User: What chemical problem does a binder face on the Imm26 family immunity protein from Streptomyces phaeochromogenes?

Target: MPLKRMKGQRRSHHVGDVFALRLEDSAYRFGRIVKIGESGPRGRFPGGILAYVYDVPAEAPEPDPGVLTPDRLLMPPFFTMNWAWNKGYFRTVAHEDLDPTHLLKQHCFYDASTDGYVDENDDLLPRRVEPCG

Starting minibinder: DRFIGNLTQSATVDGKTVEVPLFRKEKTGEFLYIIDVPDPDVDDVDPEPKITQKDDKTVVLTMNFLGETVDLTYDISKFDN

Predicted complex (target, then binder):
Amino acid sequence: MPLKRMKGQRRSHHVGDVFALRLEDSAYRFGRIVKIGESGPRGRFPGGILAYVYDVPAEAPEPDPGVLTPDRLLMPPFFTMNWAWNKGYFRTVAHEDLDPTHLLKQHCFYDASTDGYVDENDDLLPRRVEPCG
Amino acid sequence: DRFIGNLTQSATVDGKTVEVPLFRKEKTGEFLYIIDVPDPDVDDVDPEPKITQKDDKTVVLTMNFLGETVDLTYDISKFDN
Repeated sequence: MPLKRMKGQRRSHHVGDVFALRLEDSAYRFGRIVKIGESGPRGRFPGGILAYVYDVPAEAPEPDPGVLTPDRLLMPPFFTMNWAWNKGYFRTVAHEDLDPTHLLKQHCFYDASTDGYVDENDDLLPRRVEPCG
Repeated sequence: DRFIGNLTQSATVDGKTVEVPLFRKEKTGEFLYIIDVPDPDVDDVDPEPKITQKDDKTVVLTMNFLGETVDLTYDISKFDN
């Protein structure tokens, strides 16, 4: 299923941005930008956006940042690009400087090239850690 | 009601790359995809992306990116592990 589209938004993105999205039930959910990758020769993170999305439904695109905590993730952390905002799948609605309590203790992603698991910096992990993308 | 997975695949057209994570709803098995499409004027002119399950572990997302039809292939055996 696709996300529901809102009006597109072209803007600079920042760590700590809080964005809205709409699921099939037409309720809003919210996410945070937790990392923005630097351009590099590997290409995995050229402007890549690491995001959380929370299972906190709302009737309006007005987040309560106090409930956007990593124990309430709707899905594993994921990388995306600025086009989700341009197309209206995401829309930045607030900003809050990140605090360590906003973050998972360990990020985990499946890396098909090594058939293993890596963190957000592509450093190998000894084993899978939930939530894993 | 949460989603599992996040097997990101990418496509490159005209030197531009889109990364598309794929999730599966834990209770129903329904797939969710988040599409980063660089065309700001996509007011229902692009066909909706299509998911085809080819076998027990292989899912293909067919989508338009920058005027090209691209196929993204996911190994979904990793969603449950």

Model: It has to cover exposed hydrophobic side chains while finding partners for the polar groups among them. The site includes the target's M1, L74, M75, P76, F78 and W83, along with backbone groups that give up water when buried. The starting binder meets it mainly with an N-terminal loop and three strands.

All structures and effects on binding here are computed, not measured. Each mutant is compared with the template, the best design up to that point.

User: What happens with F23→V and I35→D, in the binder's second and third strands?

Model: Predicted affinity is much lower, and no reliable pose emerges. F23 lies against the target's M75, P76 and F78, a patch that valine probably cannot cover. I35 only grazes the target's A84 and Y89, but aspartate is a poor strand former. Either edit could be responsible.

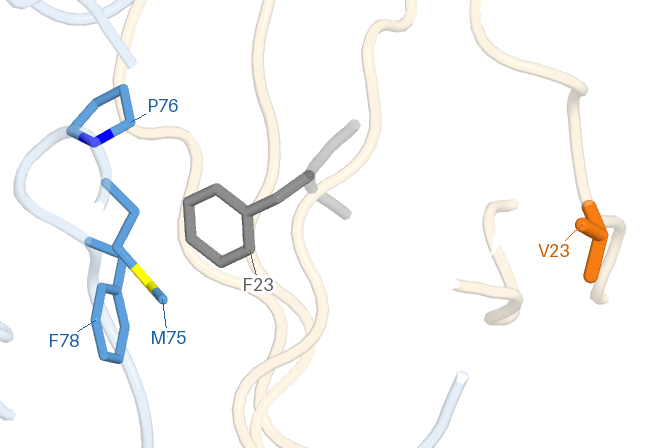
F23→V by the target's M75, P76 and F78, with the old side chain gray, the new one orange and target residues blue. Here and below, any dashes link polar atoms that lie close in one sampled model; the text counts only contacts that most of the models share.

User: And D1→M, at the binder's N-terminus?

Model: It is predicted to stabilize the complex. Aspartate hardly reaches the target's L74, whereas methionine settles against L74, M75, P76 and P131. A flexible, nonpolar chain plausibly suits that surface better than a charge. Elsewhere, binder D43 gains a salt bridge to the target's R10 and hydrogen bonds to its W83 and N86, while binder D36 loses its hydrogen bond to the target's T80. This mutant becomes the template.

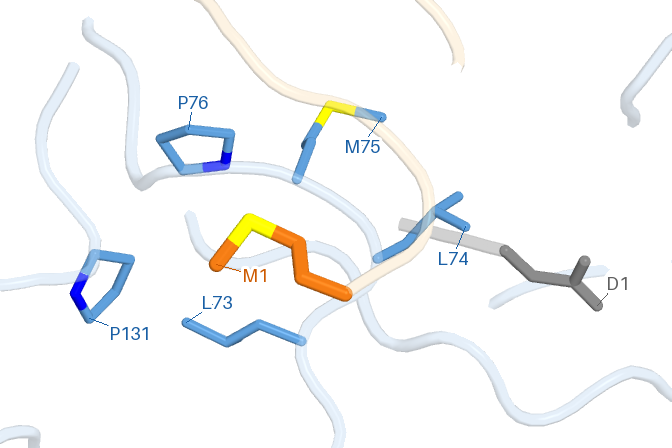
D1→M among the target's L73, L74, M75, P76 and P131.

User: How about V42→A in a loop, with D80→K in the helix?

Model: The pair is predicted to diminish binding sharply, leaving no dependable pose. Neither original residue touches the target consistently, so the contacts offer no explanation. The template keeps both.

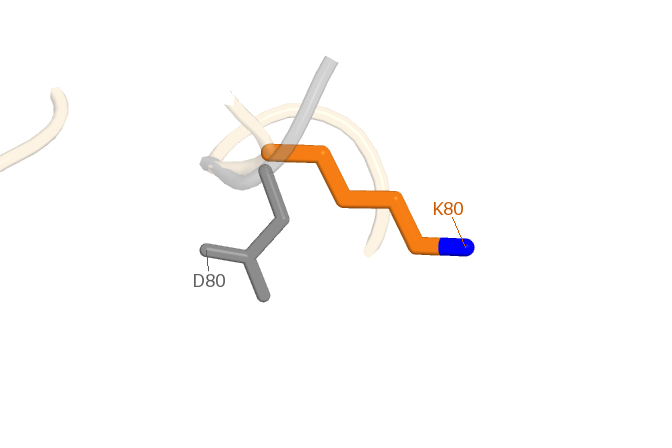
D80→K, with no target residue near enough to draw.

User: What about the loop edits P38→T and E48→N?

Model: Together they are predicted to boost binding. Threonine rests on the target's M81 just as proline does, and N48 brushes the target's P2, where glutamate has no lasting contact.

The larger changes lie elsewhere. Binder E19 reaches the target's M81, D36 regains its hydrogen bond to the target's T80, and the P40 backbone bonds to the target's N86. Binder L32 leaves the target's L3, and D43 gives up its links to the target's R10 and W83. Removing proline may let the loop resettle, but the credit cannot be divided. Both edits enter the template.

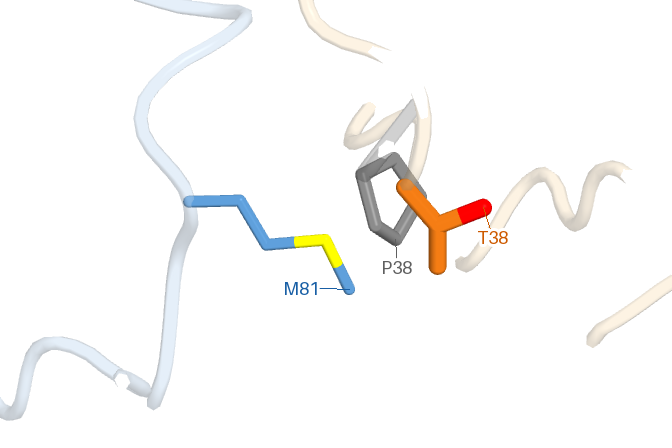
P38→T beside the target's M81.

User: What do M1→L and N81→Q do at the binder's two ends?

Model: They are predicted to destabilize the complex severely, and the pose becomes uncertain. Binder M1 fits against the target's L73, M75, P76 and P131, and shorter, branched leucine may not follow that contour. N81 only skims the target's R128 and E130, though its edit may contribute.

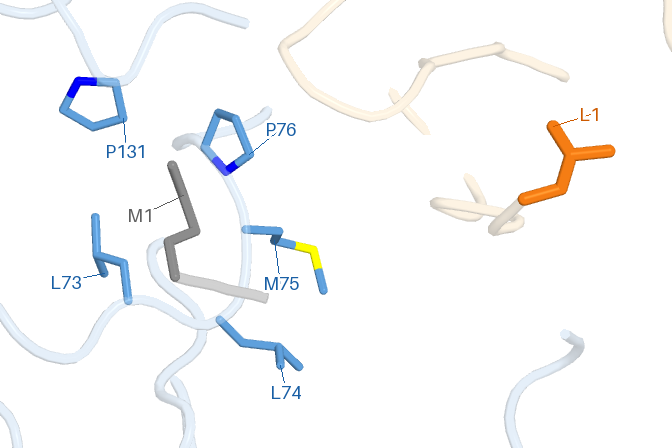
M1→L by the target's L73, L74, M75, P76 and P131.

User: And F3→Q with V42→F, both in loops?

Model: Predicted affinity is far lower, with no trustworthy placement. F3 covers the target's M1, L74 and M75 and forms a backbone hydrogen bond with L74. Glutamine would put a polar amide on that greasy patch. V42 bonds through its backbone to the target's W83 and K87, an arrangement a bulky ring might disturb.

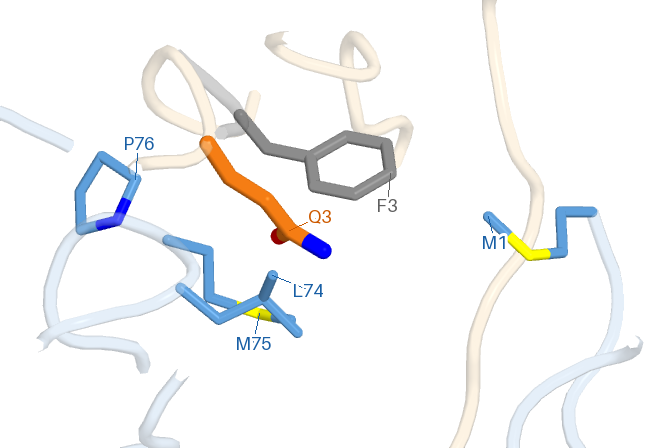
F3→Q near the target's M1, L74, M75 and P76.

User: How does D36→S fare in the third strand?

Model: This single edit is predicted to diminish binding greatly. Aspartate sits against the target's T80 and M81, hydrogen bonding to T80 and the M81 backbone. Serine merely grazes the target's F79, and the pose shifts. Binder M1 trades the target's M75 and P76 for D71, and binder R2 leaves the target's D55. A short hydroxyl apparently cannot replace the carboxylate that holds this strand in place.

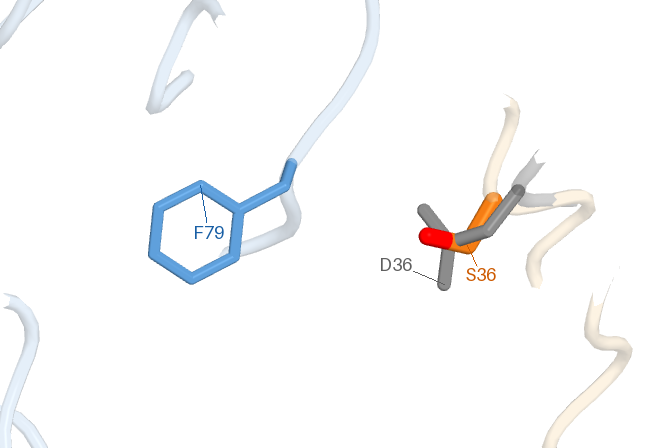
D36→S next to the target's F79.

User: What about F3→L with Y33→M?

Model: A large loss of affinity is predicted, and the binder finds no clear position. F3 covers the target's M1, L74 and M75, while Y33 lies on its M1 and P2. Both replacements are nonpolar, so hydrophobicity alone seems insufficient. A flat ring may matter at either position or both.

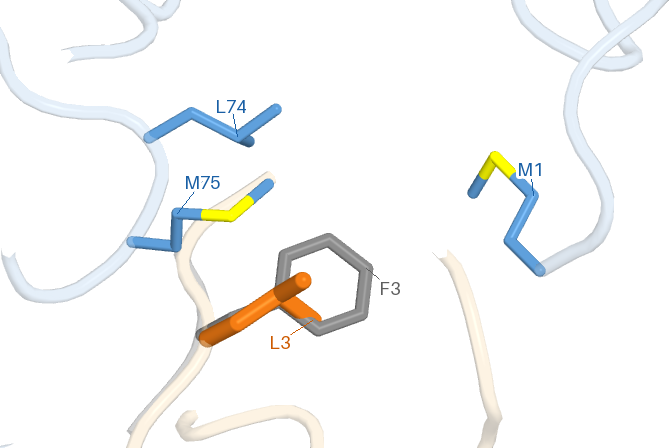
F3→L facing the target's M1, L74 and M75.

User: And F23→I alone?

Model: It is predicted to destabilize the complex strongly, with no convincing pose. Isoleucine is hydrophobic and comfortable in strands, so the likely problem is shape. It lacks the broad face that phenylalanine spreads over the target's M75, P76 and F78. Here the loss belongs to position 23 alone.

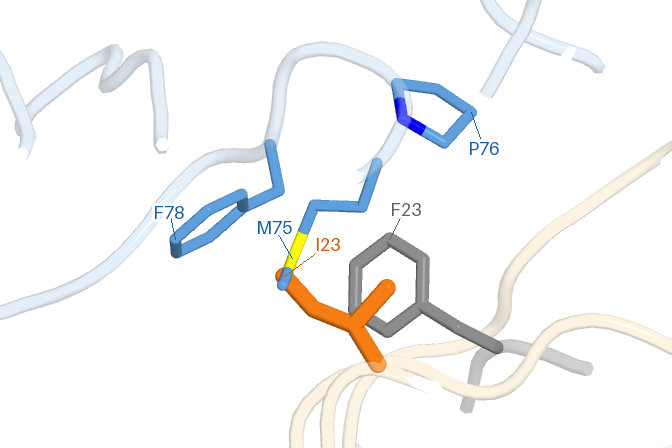
F23→I by the target's M75, P76 and F78.

User: What comes of V37→F in the third strand and P47→V in a loop?

Model: Predicted affinity is much lower. F37 touches the target's W83 just as valine does, and V47 reaches it too, whereas proline only brushes the target's P2 and Y89. Binder L32 also regains the target's L3. However, binder V45 loses W83, E19 leaves the target's M81, and D43 loses a salt bridge to the target's K87. The new side chains may crowd the loop out of its arrangement around the tryptophan.

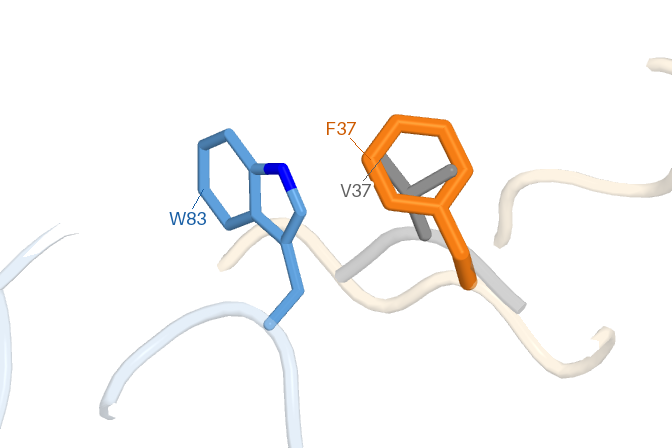
V37→F beside the target's W83.

User: How about F23→Q with I35→V?

Model: This mutant is predicted to diminish binding steeply, and it adopts a different pose. In the template, F23 covers the target's M75, P76 and F78, and I35 rests on its W83. Neither replacement keeps a stable contact. Losing nonpolar surface at two separate patches may let the binder slip.

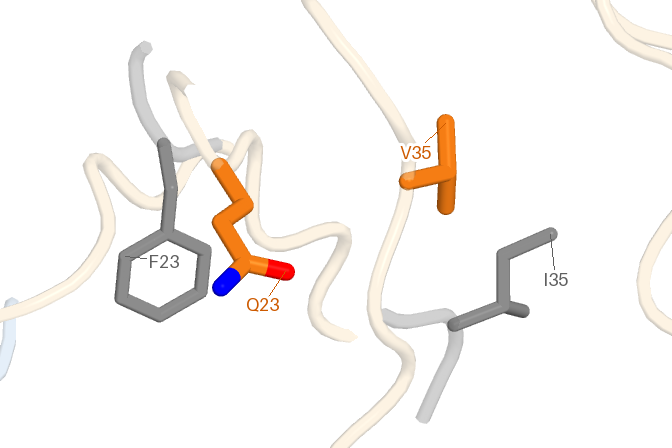
F23→Q and I35→V, with no target residue close enough to show.

User: And E30→K in the third strand, with D80→E in the helix?

Model: The complex is predicted to be greatly destabilized, with no settled pose. E30 sits near the target's E24, so reversing its charge looks helpful on paper. But E30 also lies against the target's M1, a fit lysine may not reproduce. D80 only just reaches the target's R128. These contacts leave the size of the loss unexplained.

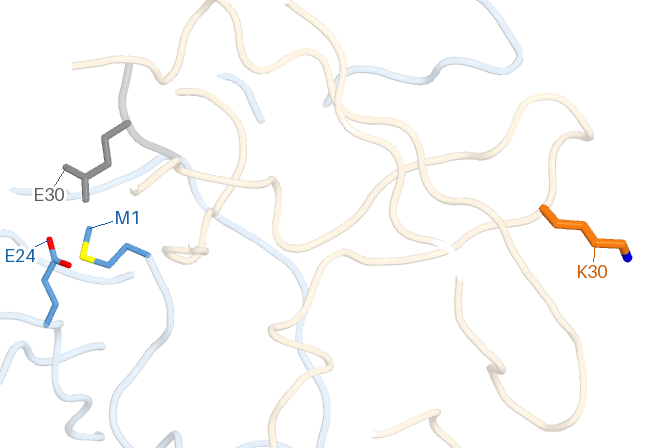
E30→K near the target's M1 and E24.

User: What happens with F3→W and Y33→W?

Model: Predicted affinity is far lower, and no pose can be trusted. Both positions stay aromatic, but F3 and Y33 each contact the target's M1, and larger indole rings may not fit around it. Extra bulk at position 3 could also strain its backbone hydrogen bond with the target's L74.

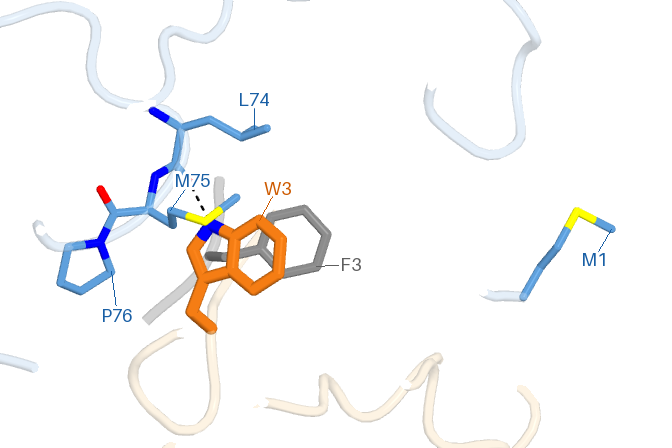
F3→W facing the target's M1, L74, M75 and P76.

User: And F3→H with E30→Q?

Model: They are predicted to diminish binding heavily, leaving the placement unresolved. Histidine offers a smaller, more polar ring to the target's M1, L74 and M75. Glutamine removes the like charge near the target's E24 while keeping glutamate's shape. Any benefit from that is hidden, and neither edit is isolated.

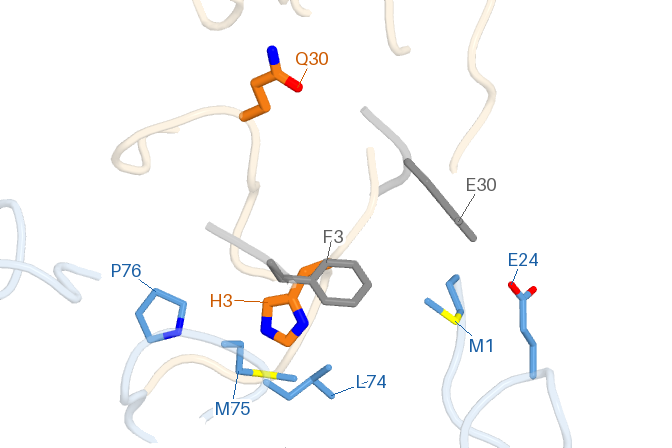
F3→H and E30→Q around the target's M1, E24, L74, M75 and P76.

User: What about G5→S in the N-terminal loop, with F23→Y?

Model: Strong destabilization of the complex is predicted, without a credible pose. G5 passes lightly over the target's P76, C132 and G133, where a side chain may lack room or restrict the backbone. Tyrosine keeps the ring at position 23 but brings a hydroxyl to the target's M75, P76 and F78, possibly with no hydrogen bond partner.

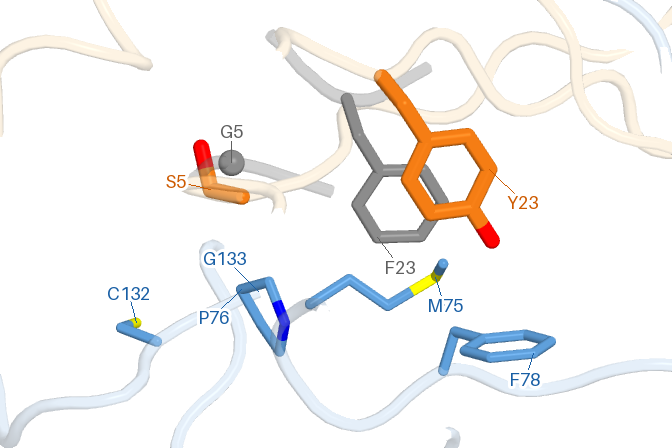
F23→Y and G5→S by the target's M75, P76, F78, C132 and G133.

User: How does V37→D do by itself?

Model: Predicted affinity is much lower, and the pose is no longer well defined. Valine makes a nonpolar contact with the target's W83. Aspartate would be costly to strip of water there and may also unsettle the strand.

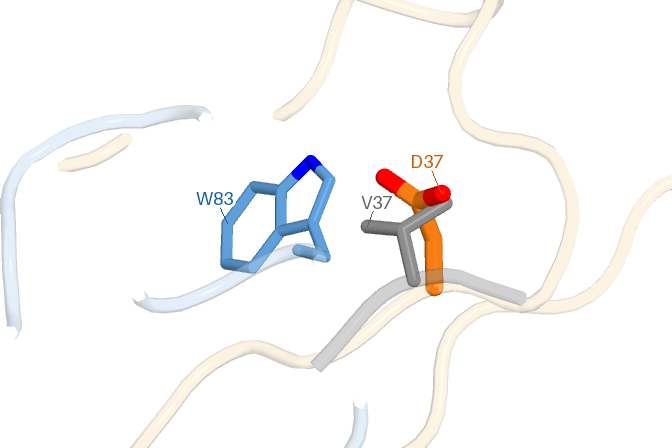
V37→D next to the target's W83.

User: And F3→W together with F23→Y?

Model: The combination is predicted to diminish binding drastically, again with no reliable pose. Both phenylalanines touch the target's M75, so enlarging them may overfill a shared patch. Each edit also appears in an earlier mutant with a large predicted loss, though never alone.

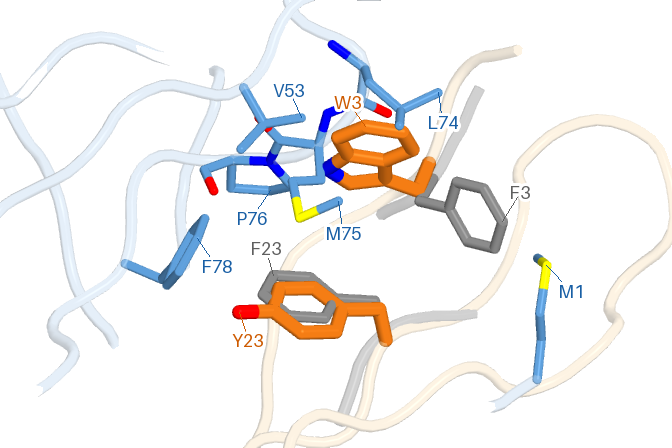
F3→W and F23→Y near the target's M1, V53, L74, M75, P76 and F78.

User: What about I35→F, with D39→K in the following loop?

Model: They are predicted to destabilize the complex greatly, and the binder's position is unclear. I35 rests on the target's W83, while D39 scarcely meets it. Phenylalanine may be too large there, and lysine adds positive charge to a loop that faces the target's K87. Either could account for the loss.

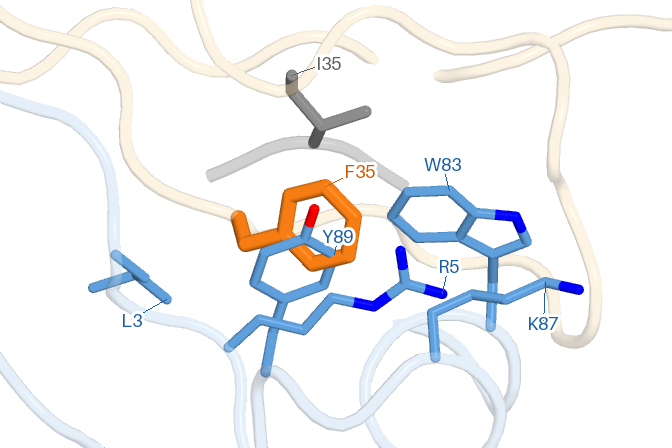
I35→F among the target's L3, R5, W83, K87 and Y89.

User: And V42→A with D71→K, in the sixth strand?

Model: Predicted affinity is higher, and this mutant becomes the template. Alanine keeps valine's backbone hydrogen bonds to the target's W83 and K87, which need no particular side chain. Position 71 has no regular target contact before or after, so the contacts do not explain the gain. The earlier loss with V42→A may therefore reflect its partner D80→K, or the different template.

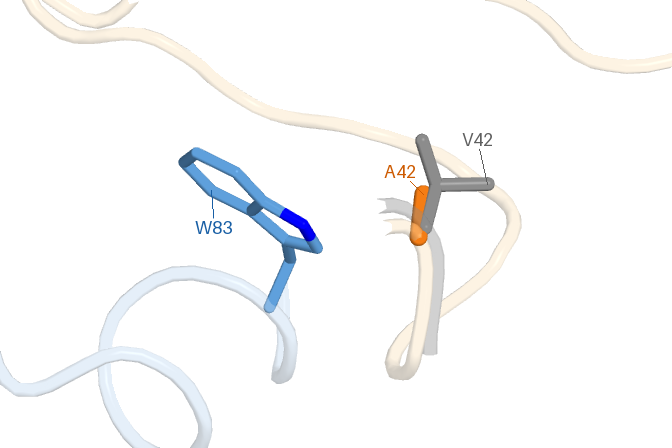
V42→A beside the target's W83.

User: Which design comes out best overall?

Model: The one carrying D1→M, P38→T, E48→N, V42→A and D71→K. Its predicted affinity is far higher than at the start, and its interface is modelled with confidence.

Final minibinder: MRFIGNLTQSATVDGKTVEVPLFRKEKTGEFLYIIDVTDPDADDVDPNPKITQKDDKTVVLTMNFLGETVKLTYDISKFDN

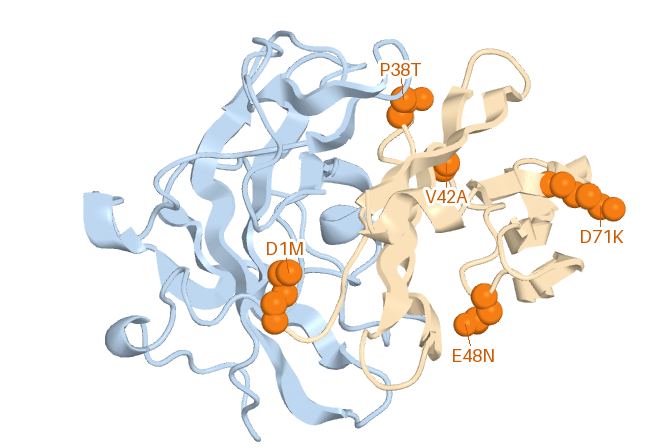
The final complex, with the target pale blue, the binder pale orange and side chains that differ from the start as orange spheres.

User: So what does this target want from a binder?

Model: The predictions favor closely fitted nonpolar side chains over the target's L73 to F78 stretch: methionine at binder position 1 and phenylalanine at 3 and 23. Single edits support positions 1 and 23, while the evidence for 3 comes only from pairs. Binder E30, L32 and Y33 lie against the target's M1, and I34 covers its F78 and F90.

They also favor aspartate at 36, hydrogen bonding to the target's T80 and M81, and modest aliphatic side chains at 35, 37 and 45 around its W83. Backbone hydrogen bonds from binder positions 2, 3, 31 and 42 add support. Salt bridges complete the modelled interface, joining binder R2, E19, D41, D43 and K78 to the target's D55, R44, R10, K87 and D115, respectively.

The changes to avoid, by these predictions, are replacing either phenylalanine, shortening D36 to serine, placing a charge at 37, and probably adding bulky rings around the target's W83.